# Mutating a minibinder against a rubrerythrin family protein

Target, a rubrerythrin family protein: MAYTKSTSDSKSRTAGKSKNRTSVSRGVGKSNSILQTFFYESLKDIYWAEKQLTKALPKMQKAATTPELKAAIEEHIAQTKEQVGRLEEVFQLMERKVQAKKCDAMEGLIKKGESIIEETEDGTMTRDVGIIMAAQKVEHYEIATYGGLVQIATVLGEDEVVKLLNQTLEEEKETDAGLSEIAENKINWQAEQEGEEREEE

Starting minibinder: MKLKRLRKKVSNTLKFLARQLKMRDKSFAREIERARKAGLSLKELEKFFKRARKRAEKGSKAIAAVFEELEKAVKKVRKKLQ

A model of the two together, with the target as the first chain:
């Protein structure tokens, strides 16, 4: 915010207004508001989720059939590790302890992904369709979560935290778009091969 | 596969690969995007895919395999058009 009410007063030579505003906005209340407490709890939740994904994604990559899907998961593993570190920076900026709290939603989404792998045959396109579906559910959970966190951080006036969380939000949107592209390209590639076989006869 | 369908598939796949490489190898990603836009002949595409596969092998077997698949698809269409 460029305007901080510094223009509120020609008498602001009384640094009290500026000092008073500064001390009110940050001096204490890391957990003084219900919203700040909810934000911190939500950060712990998504932090746990990201850490679990760093463990789950390599297994998903190994199970994937096509090199396109393996490439997308490979990149996302690297991004997720950066996102874990970025959340740790968010905790530092909030002056709160880096701590994980079990995320039931992500645990369930990871279990669904594992079930898809167990229920599909290795080396099939159906395996990859299922993996993409599971992965996009994870991405949309993260998009919703980070979108909400950005909004909260904005209300809390945590401008640097907003920047970091928004970076992750955009990365998750890109990952989701990449998974959609793989689904479309794979379907198109198979359809083109099938059509070519018919025309060759 | 028809030439028009091949060109669309090549274009979409190259756009995807450039996206996957943008964090790990920005110069390679930009090279791929330039090739996508350049209107390369099928012969030029085949040569590009061979070179790109070798370059990709240093960083990602998965990306290299995608280029191998593209090379095979181009060769198949070239053979049918001759």
């Amino acid at each position: 915010m460029a305007y901080t009410k510094s223009t509120s007063d020609s008498k602001s030579r009384t640094a009290g207004k500026s000092k008073n505003r500064t001390s009110v906005s940050r001096g204490v209340g890391k957990s003084n508001s219900i919203l700040q407490t909810f934000f911190y709890e939500s950060l712990k939740d998504i932090y746990w989720a990201e850490k679990q994904l760093t463990k789950a994604l390599p297994k998903m990559q190994k199970a994937a059939t096509t090199p396109e899907l393996k490439a997308a998961i490979e990149e996302h593993i690297a991004q997720t590790k950066e996102q874990v570190g970025r959340l740790e920076e968010v905790f530092q900026l909030m002056e709160r302890k880096v701590q994980a709290k079990k995320c039931d939603a992500m645990e369930g989404l990871i279990k669904k992904g594992e079930s898809i792998i167990e229920e599909t045959e290795d080396g099939t396109m159906t395996r990859d369709v299922g993996i993409i579906m599971a992965a996009q559910k994870v991405e949309h959970y993260e998009i919703a979560t980070y979108g909400g966190l950005v909004q909260i951080a904005t209300v809390l006036g945590e401008d640097e935290v907003v920047k970091l969380l928004n970076q992750t939000l955009e990365e998750e949107k890109e990952t989701d778009a990449g998974l959609s592209e793989i689904a479309e390209n794979k379907i198109n590639w198979q359809a083109e091969q099938e059509g070519e076989e018919r025309e060759e006869e | 596969m028809k030439l028009k369908r091949l060109r669309k598939k090549v274009s979409n796949t190259l756009k995807f690969l450039a996206r996957q490489l943008k964090m790990r190898d920005k110069s390679f990603a930009r090279e791929i995007e330039r090739a996508r836009k350049a209107g390369l002949s099928l012969k030029e595409l085949e040569k590009f895919f061979k070179r790109a596969r070798k370059r990709a092998e240093k960083g990602s077997k998965a990306i290299a395999a995608v280029f191998e698949e593209l090379e095979k698809a181009v060769k198949k269409v070239r053979k049918k058009l001759q």

All structures and binding outcomes described here were computed, not measured.

## Step 1: lysine 2 to asparagine and alanine 62 to methionine

Mutating lysine 2 to asparagine and alanine 62 to methionine, in binder helices 1 and 4 respectively, weakened predicted binding. Neither design could be placed reliably on the target, so contacts offered no explanation. The starting design remained the incumbent, the best so far and the basis for the next mutation.

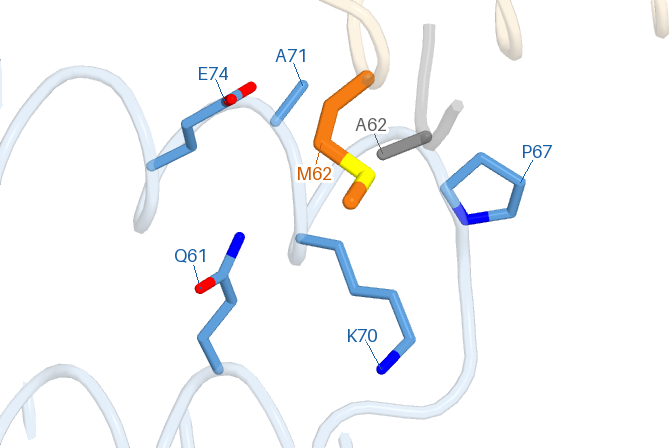
Alanine 62 to methionine, with the old side chain gray, the new one orange, and target residues including Lys70 and Ala71 blue. Only one of the repeated predictions is pictured each time, with dashes for its possible hydrogen bonds; only those that persist from model to model count as bonds in the text.

## Step 2: alanine 62 to isoleucine

The alanine 62 to isoleucine variant was predicted to bind less tightly than the incumbent and was dropped. Its placement was also uncertain, but this lone mutation suggested that a bulky, branched side chain did not suit the position.

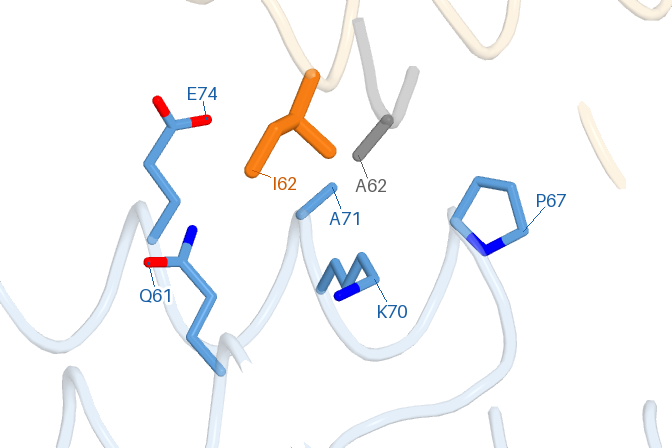
Alanine 62 to isoleucine, with target Pro67, Lys70 and Ala71.

## Step 3: lysine 76 to methionine

When lysine 76 to methionine was introduced into the incumbent, modelled binding held steady. The mutation removed a positive charge from helix 4, but there was no dependable model of the complex to interpret. Lysine stayed.

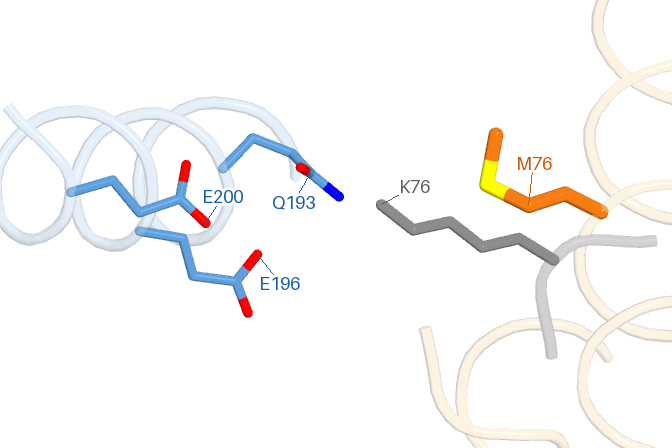
Lysine 76 to methionine, with target Gln193, Glu196 and Glu200.

## Step 4: lysine 2 to histidine and alanine 62 to aspartate

Bearing lysine 2 to histidine and alanine 62 to aspartate, the binder was expected to bind less strongly. Both mutations made it less positive, perhaps a drawback against a glutamate-rich surface, though its position on the target remained unresolved. Neither was kept.

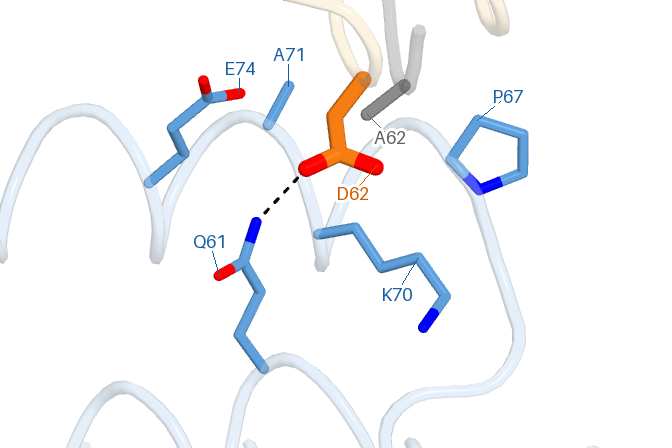
Alanine 62 to aspartate, with target Lys70, Ala71 and Glu74.

## Step 5: methionine 23 to arginine

Next came methionine 23 to arginine in helix 1: predicted binding improved greatly, and the variant became the incumbent. The binder now took up a credible position, with Arg23 just brushing target Glu75 and Gln79. Replacing a hydrophobic side chain with a polar one may have suited these acidic surroundings, but such light contacts did not explain the size of the gain.

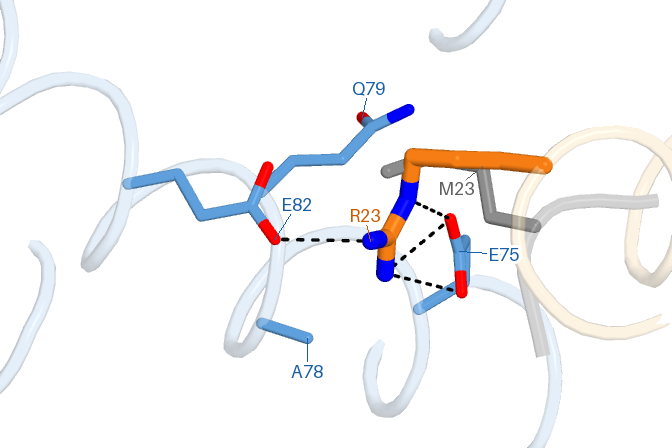
Methionine 23 to arginine, with target Glu75, Gln79 and Glu82.

## Step 6: glutamine 20 to leucine and isoleucine 63 to valine

Mutating glutamine 20 to leucine and isoleucine 63 to valine strengthened predicted binding, and both were carried forward. In helix 1, Gln20 had rested against target Ala72, whereas Leu20 covered Ala71, Ala72 and Glu75. Alanine methyl groups make a natural seat for a hydrophobic side chain.

In helix 4, residue 63 only grazed target Ala71 before and after. Binder Arg24 also settled against target Glu75 and exchanged a salt bridge with Glu74 for one with Glu82. This step alone could not divide the credit.

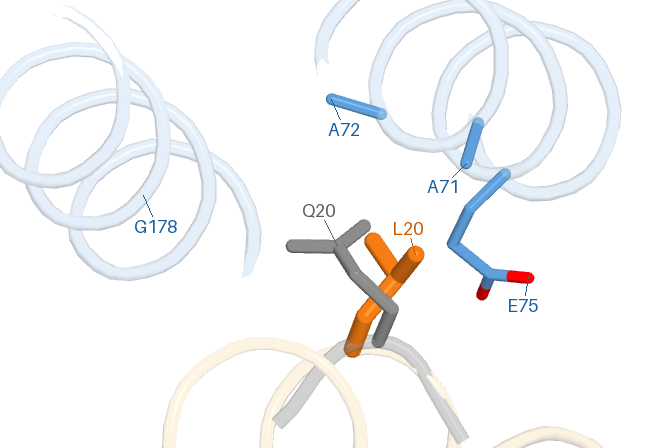
Glutamine 20 to leucine, with target Ala71, Ala72 and Glu75.

## Step 7: leucine 20 to serine and lysine 76 to arginine

The variant with leucine 20 to serine and lysine 76 to arginine was predicted to bind far less tightly and was discarded. Small, polar Ser20 lost target Ala72 and scarcely reached Ala71 and Glu75. Lys76 had formed salt bridges with target Glu196 and Glu200, but Arg76 found no lasting partner despite its matching charge. Binder Met1 gained contact with target Glu192, while Arg24 lost its bridge to Glu82. Either mutation could have contributed to the decline.

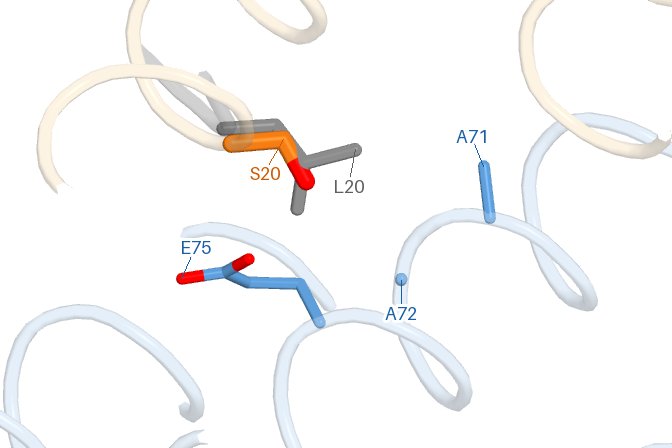
Leucine 20 to serine, with target Ala71, Ala72 and Glu75.

## Step 8: lysine 9 to arginine

When lysine 9 to arginine was introduced into helix 1, computed binding stayed about level, and the incumbent stood. Both long, positive side chains lay against target Trp189, so the exchange apparently offered that ring nothing new.

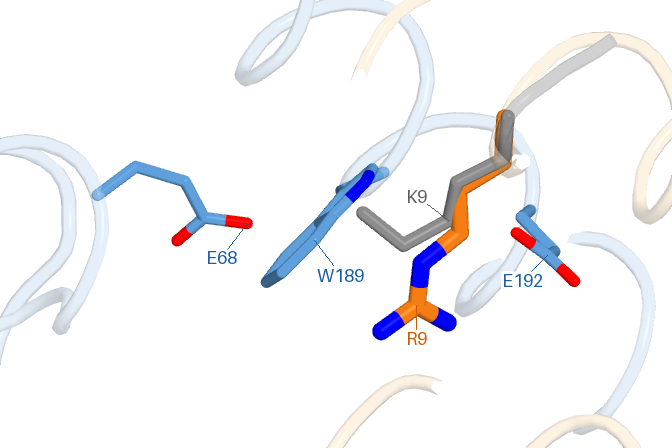
Lysine 9 to arginine, with target Glu68, Trp189 and Glu192.

## Step 9: lysine 2 to valine and alanine 62 to methionine

Carrying lysine 2 to valine and alanine 62 to methionine, the binder was predicted to bind far less strongly, so neither was retained. Val2 gave up a faint contact with target Glu199. Met62 sat against target Lys70 and Ala71 as alanine had, but binder Leu20 lost Ala72, and binder Arg24 lost its packing against Glu75 and its bridge to Glu82. The larger methionine may have nudged the helices out of place, consistent with the isoleucine result.

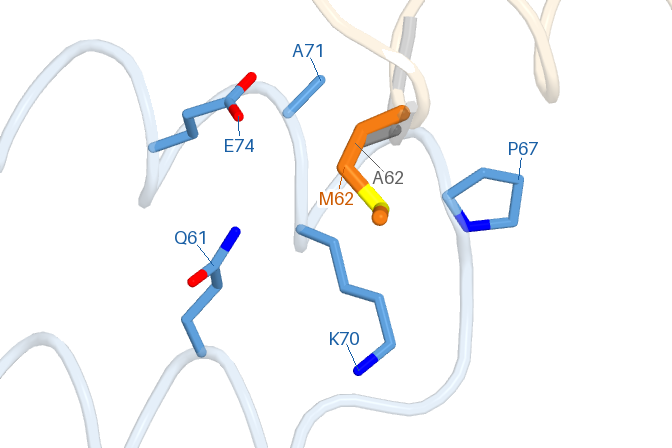
Alanine 62 to methionine, with target Lys70, Ala71 and Glu74.

## Step 10: lysine 2 to isoleucine and arginine 24 to glutamate

This step paired lysine 2 to isoleucine with arginine 24 to glutamate: modelled binding worsened sharply, and the pair was rejected. Ile2 kept the glancing contact with target Glu199. Arg24 had formed salt bridges with target Glu75 and Glu82, whereas Glu24 put a negative charge beside Glu75. The charge reversal was the likelier cause, although it was not tested alone.

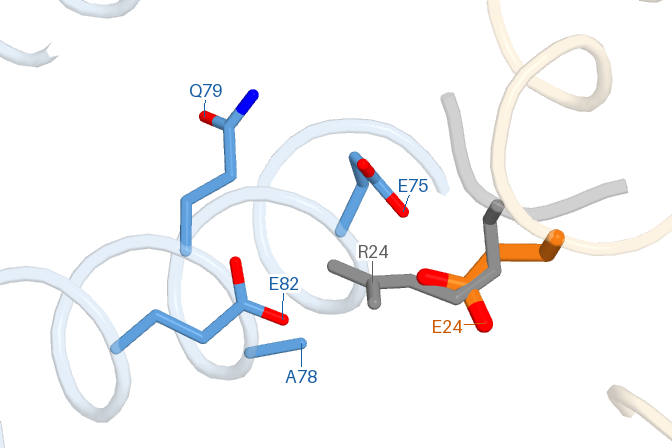
Arginine 24 to glutamate, with target Glu75 and Glu82.

## Step 11: arginine 24 to histidine and valine 66 to tyrosine

Mutating arginine 24 to histidine and valine 66 to tyrosine greatly weakened predicted binding. In the incumbent, which was retained, Arg24 paired with target Glu75 and Glu82, and Val66 in helix 4 nestled against target Pro67 and Glu68. The variant could not be positioned with confidence. Histidine is shorter than arginine and mostly neutral, and tyrosine is much larger than valine, so lost attraction and crowding were both plausible.

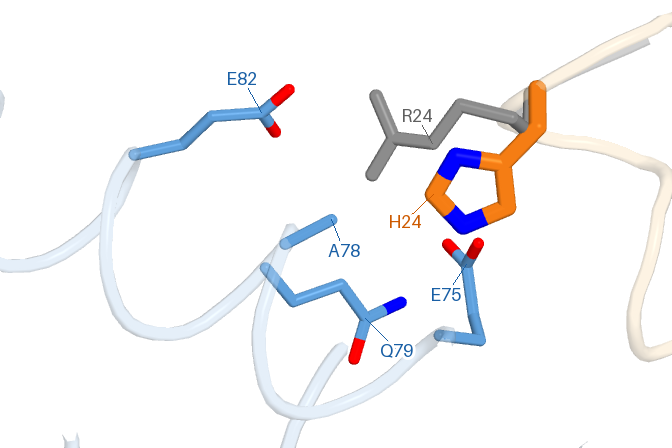
Arginine 24 to histidine, laid onto the earlier design's pose, with target Glu75 and Glu82.

## Step 12: leucine 20 to glutamine

The leucine 20 to glutamine variant was computed to bind less tightly, so leucine stayed. Gln20 kept target Ala72 but lost Ala71 and Glu75. Binder Arg23 gained a salt bridge to Glu75, while Arg24 lost its bridge to Glu82. Because Val63 remained, this reversal isolated position 20 and supported a benefit from leucine's broader hydrophobic packing.

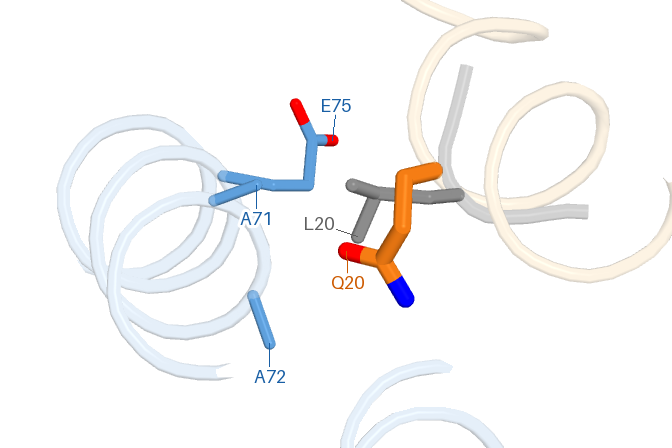
Leucine 20 to glutamine, with target Ala71, Ala72 and Glu75.

## Step 13: lysine 9 to tyrosine

When lysine 9 to tyrosine was introduced, predicted binding improved, giving a new incumbent. Lysine had leaned only on target Trp189. Tyrosine lay against both Asn185 and Trp189 and hydrogen-bonded to Glu68 and Lys186. Its flat ring probably fitted this surface better than a flexible, charged chain.

Elsewhere, binder Thr13 gained a hydrogen bond to target Asn185, binder Glu69 a salt bridge to Lys186, and binder Ala73 a contact with Trp189.

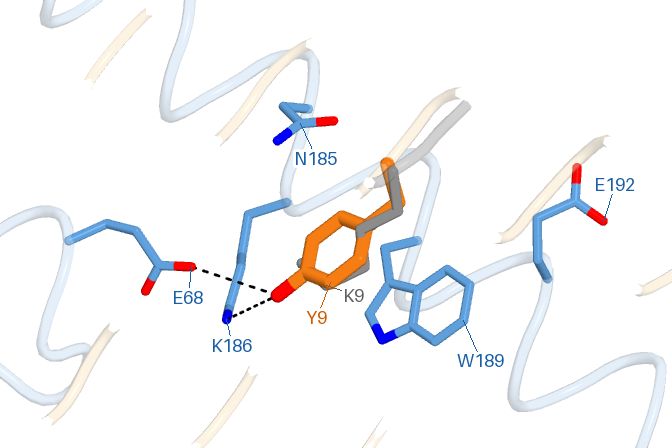
Lysine 9 to tyrosine, with target Glu68, Asn185, Lys186 and Trp189.

## Step 14: arginine 24 to tyrosine

Bearing arginine 24 to tyrosine, the binder was expected to bind less strongly, and arginine was kept. Tyr24 still rested on target Glu75 but could not form the salt bridges to Glu75 and Glu82. A new bridge from binder Arg23 to target Glu171 evidently did not compensate. This single mutation suggested that position 24 needed charge as well as packing.

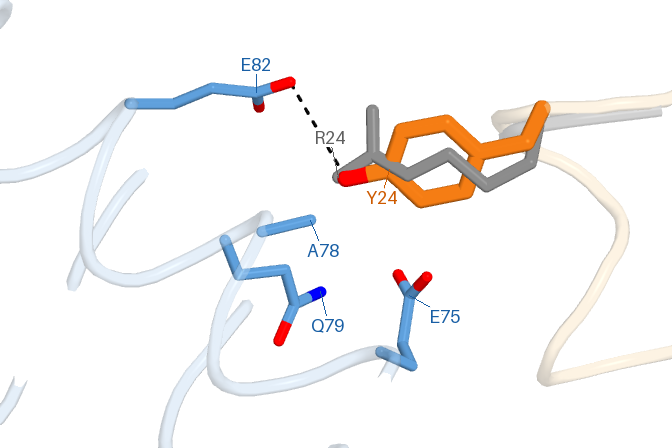
Arginine 24 to tyrosine, with target Glu75 and Glu82.

## Step 15: tyrosine 9 to phenylalanine

The mutation here was tyrosine 9 to phenylalanine: predicted binding held, and the incumbent was unchanged. Without the hydroxyl, Phe9 lost the hydrogen bonds to target Glu68 and Lys186 but stayed against Asn185 and Trp189. The aromatic ring therefore seemed to supply most of tyrosine's advantage.

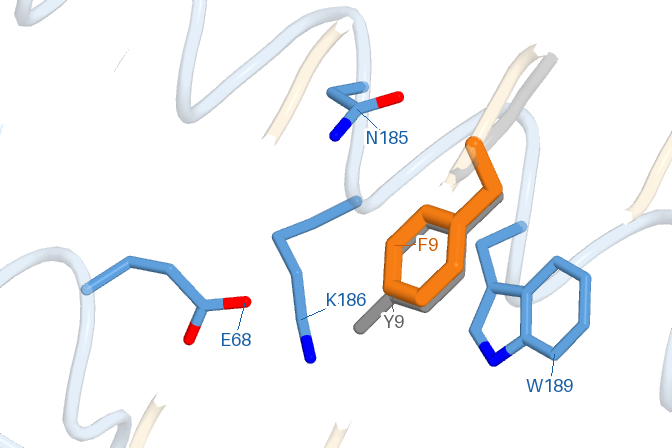
Tyrosine 9 to phenylalanine, with target Glu68, Asn185, Lys186 and Trp189.

## Step 16: lysine 80 to histidine

Mutating lysine 80 to histidine in helix 4 left modelled binding much as it was, and lysine stayed. Salt bridges to target Glu196 and Glu200 gave way to a marginal contact with Glu200. Ion pairs near chain ends are often mobile and exposed to water, which may explain why these mattered little.

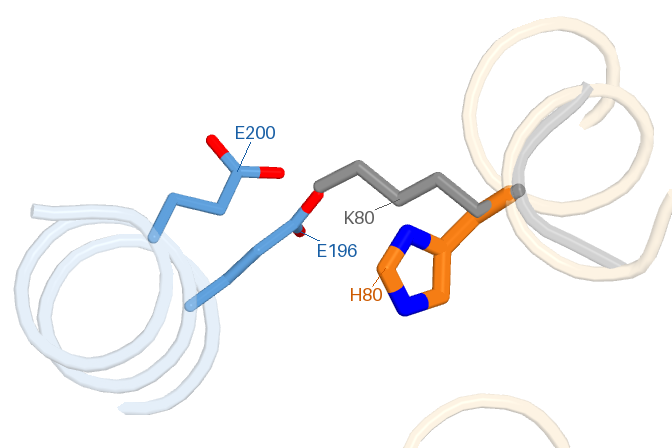
Lysine 80 to histidine, with target Glu196 and Glu200.

## Step 17: arginine 19 to lysine and valine 66 to lysine

The variant with arginine 19 to lysine and valine 66 to lysine was predicted to bind far less tightly and was set aside. In helix 1, Lys19 preserved the salt bridge to target Glu181. Lys66 kept valine's contacts with target Pro67 and Glu68 and added a bridge to Glu68, but brought its positive charge near target Lys186.

Binder Tyr9 lost its hydrogen bond to Glu68, and binder Phe16 shifted from target Glu68 and Ala72 to Gly178. Repulsion and disturbed packing may have outweighed the new bridge, though neither mutation was tested separately.

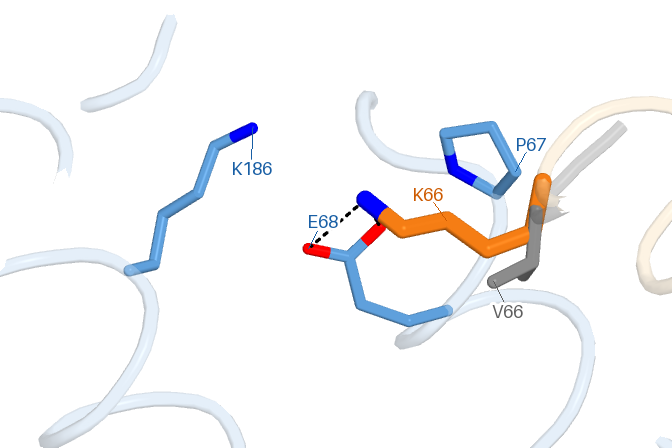
Valine 66 to lysine, with target Pro67, Glu68 and Lys186.

## Step 18: arginine 23 to histidine

When arginine 23 to histidine was introduced, computed binding held steady, and the incumbent remained. Arg23 by now formed a salt bridge with target Glu174, which His23 only skimmed. Binder Lys22 picked up a bridge to that glutamate, perhaps compensating. The earlier gain over methionine thus might have reflected polarity more than any particular arginine contact.

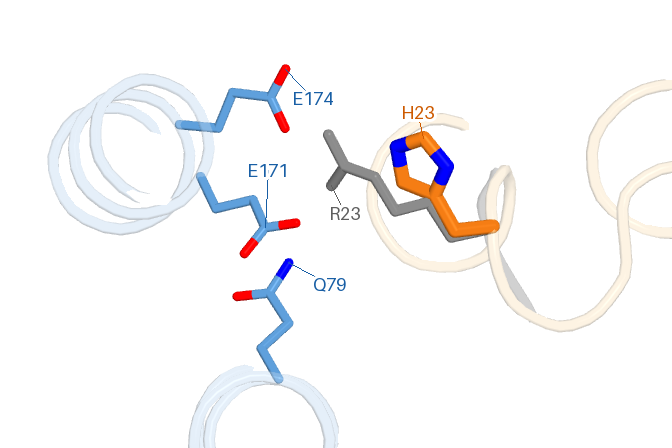
Arginine 23 to histidine, with target Gln79, Glu171 and Glu174.

## The resulting design and what the target favored

The best design carried methionine 23 to arginine, glutamine 20 to leucine, isoleucine 63 to valine and lysine 9 to tyrosine. It was predicted to bind far better than the start, through a confidently modelled interface formed mainly by helices 1 and 4.

Final sequence: MKLKRLRKYVSNTLKFLARLLKRRDKSFAREIERARKAGLSLKELEKFFKRARKRAEKGSKAVAAVFEELEKAVKKVRKKLQ

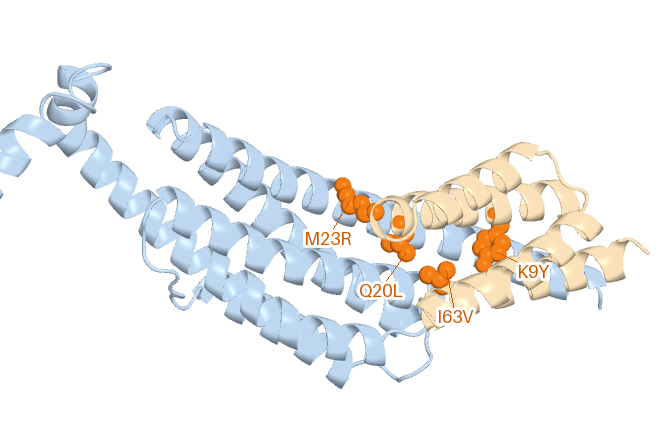
The whole final complex, with the target pale blue, the binder pale orange, and side chains that differ from the start as orange spheres.

Along binder helix 1, the predictions favored an aromatic ring at position 9 against target Asn185 and Trp189, leucine at 20 over Ala71 and Ala72, and arginine at 24 facing Glu75 and Glu82. At binder position 23, arginine far surpassed methionine, and histidine later served about equally well. Binder Phe16 added packing, and Arg5 and Arg19 added salt bridges, though their contributions were not isolated.

On helix 4, the predictions favored keeping small Ala62 against target Lys70 and Ala71. They also favored compact, nonpolar Val66 against Pro67 and Glu68, but that evidence came only from paired mutations. Binder position 80 tolerated losing its salt bridges.

The changes to avoid in the binder, by these predictions, were polar residues at 20, loss of the positive charge at 24, and probably added bulk or charge at 62 and 66. Even on this acidic target, positive charge appeared to help only where the neighboring residues suited it.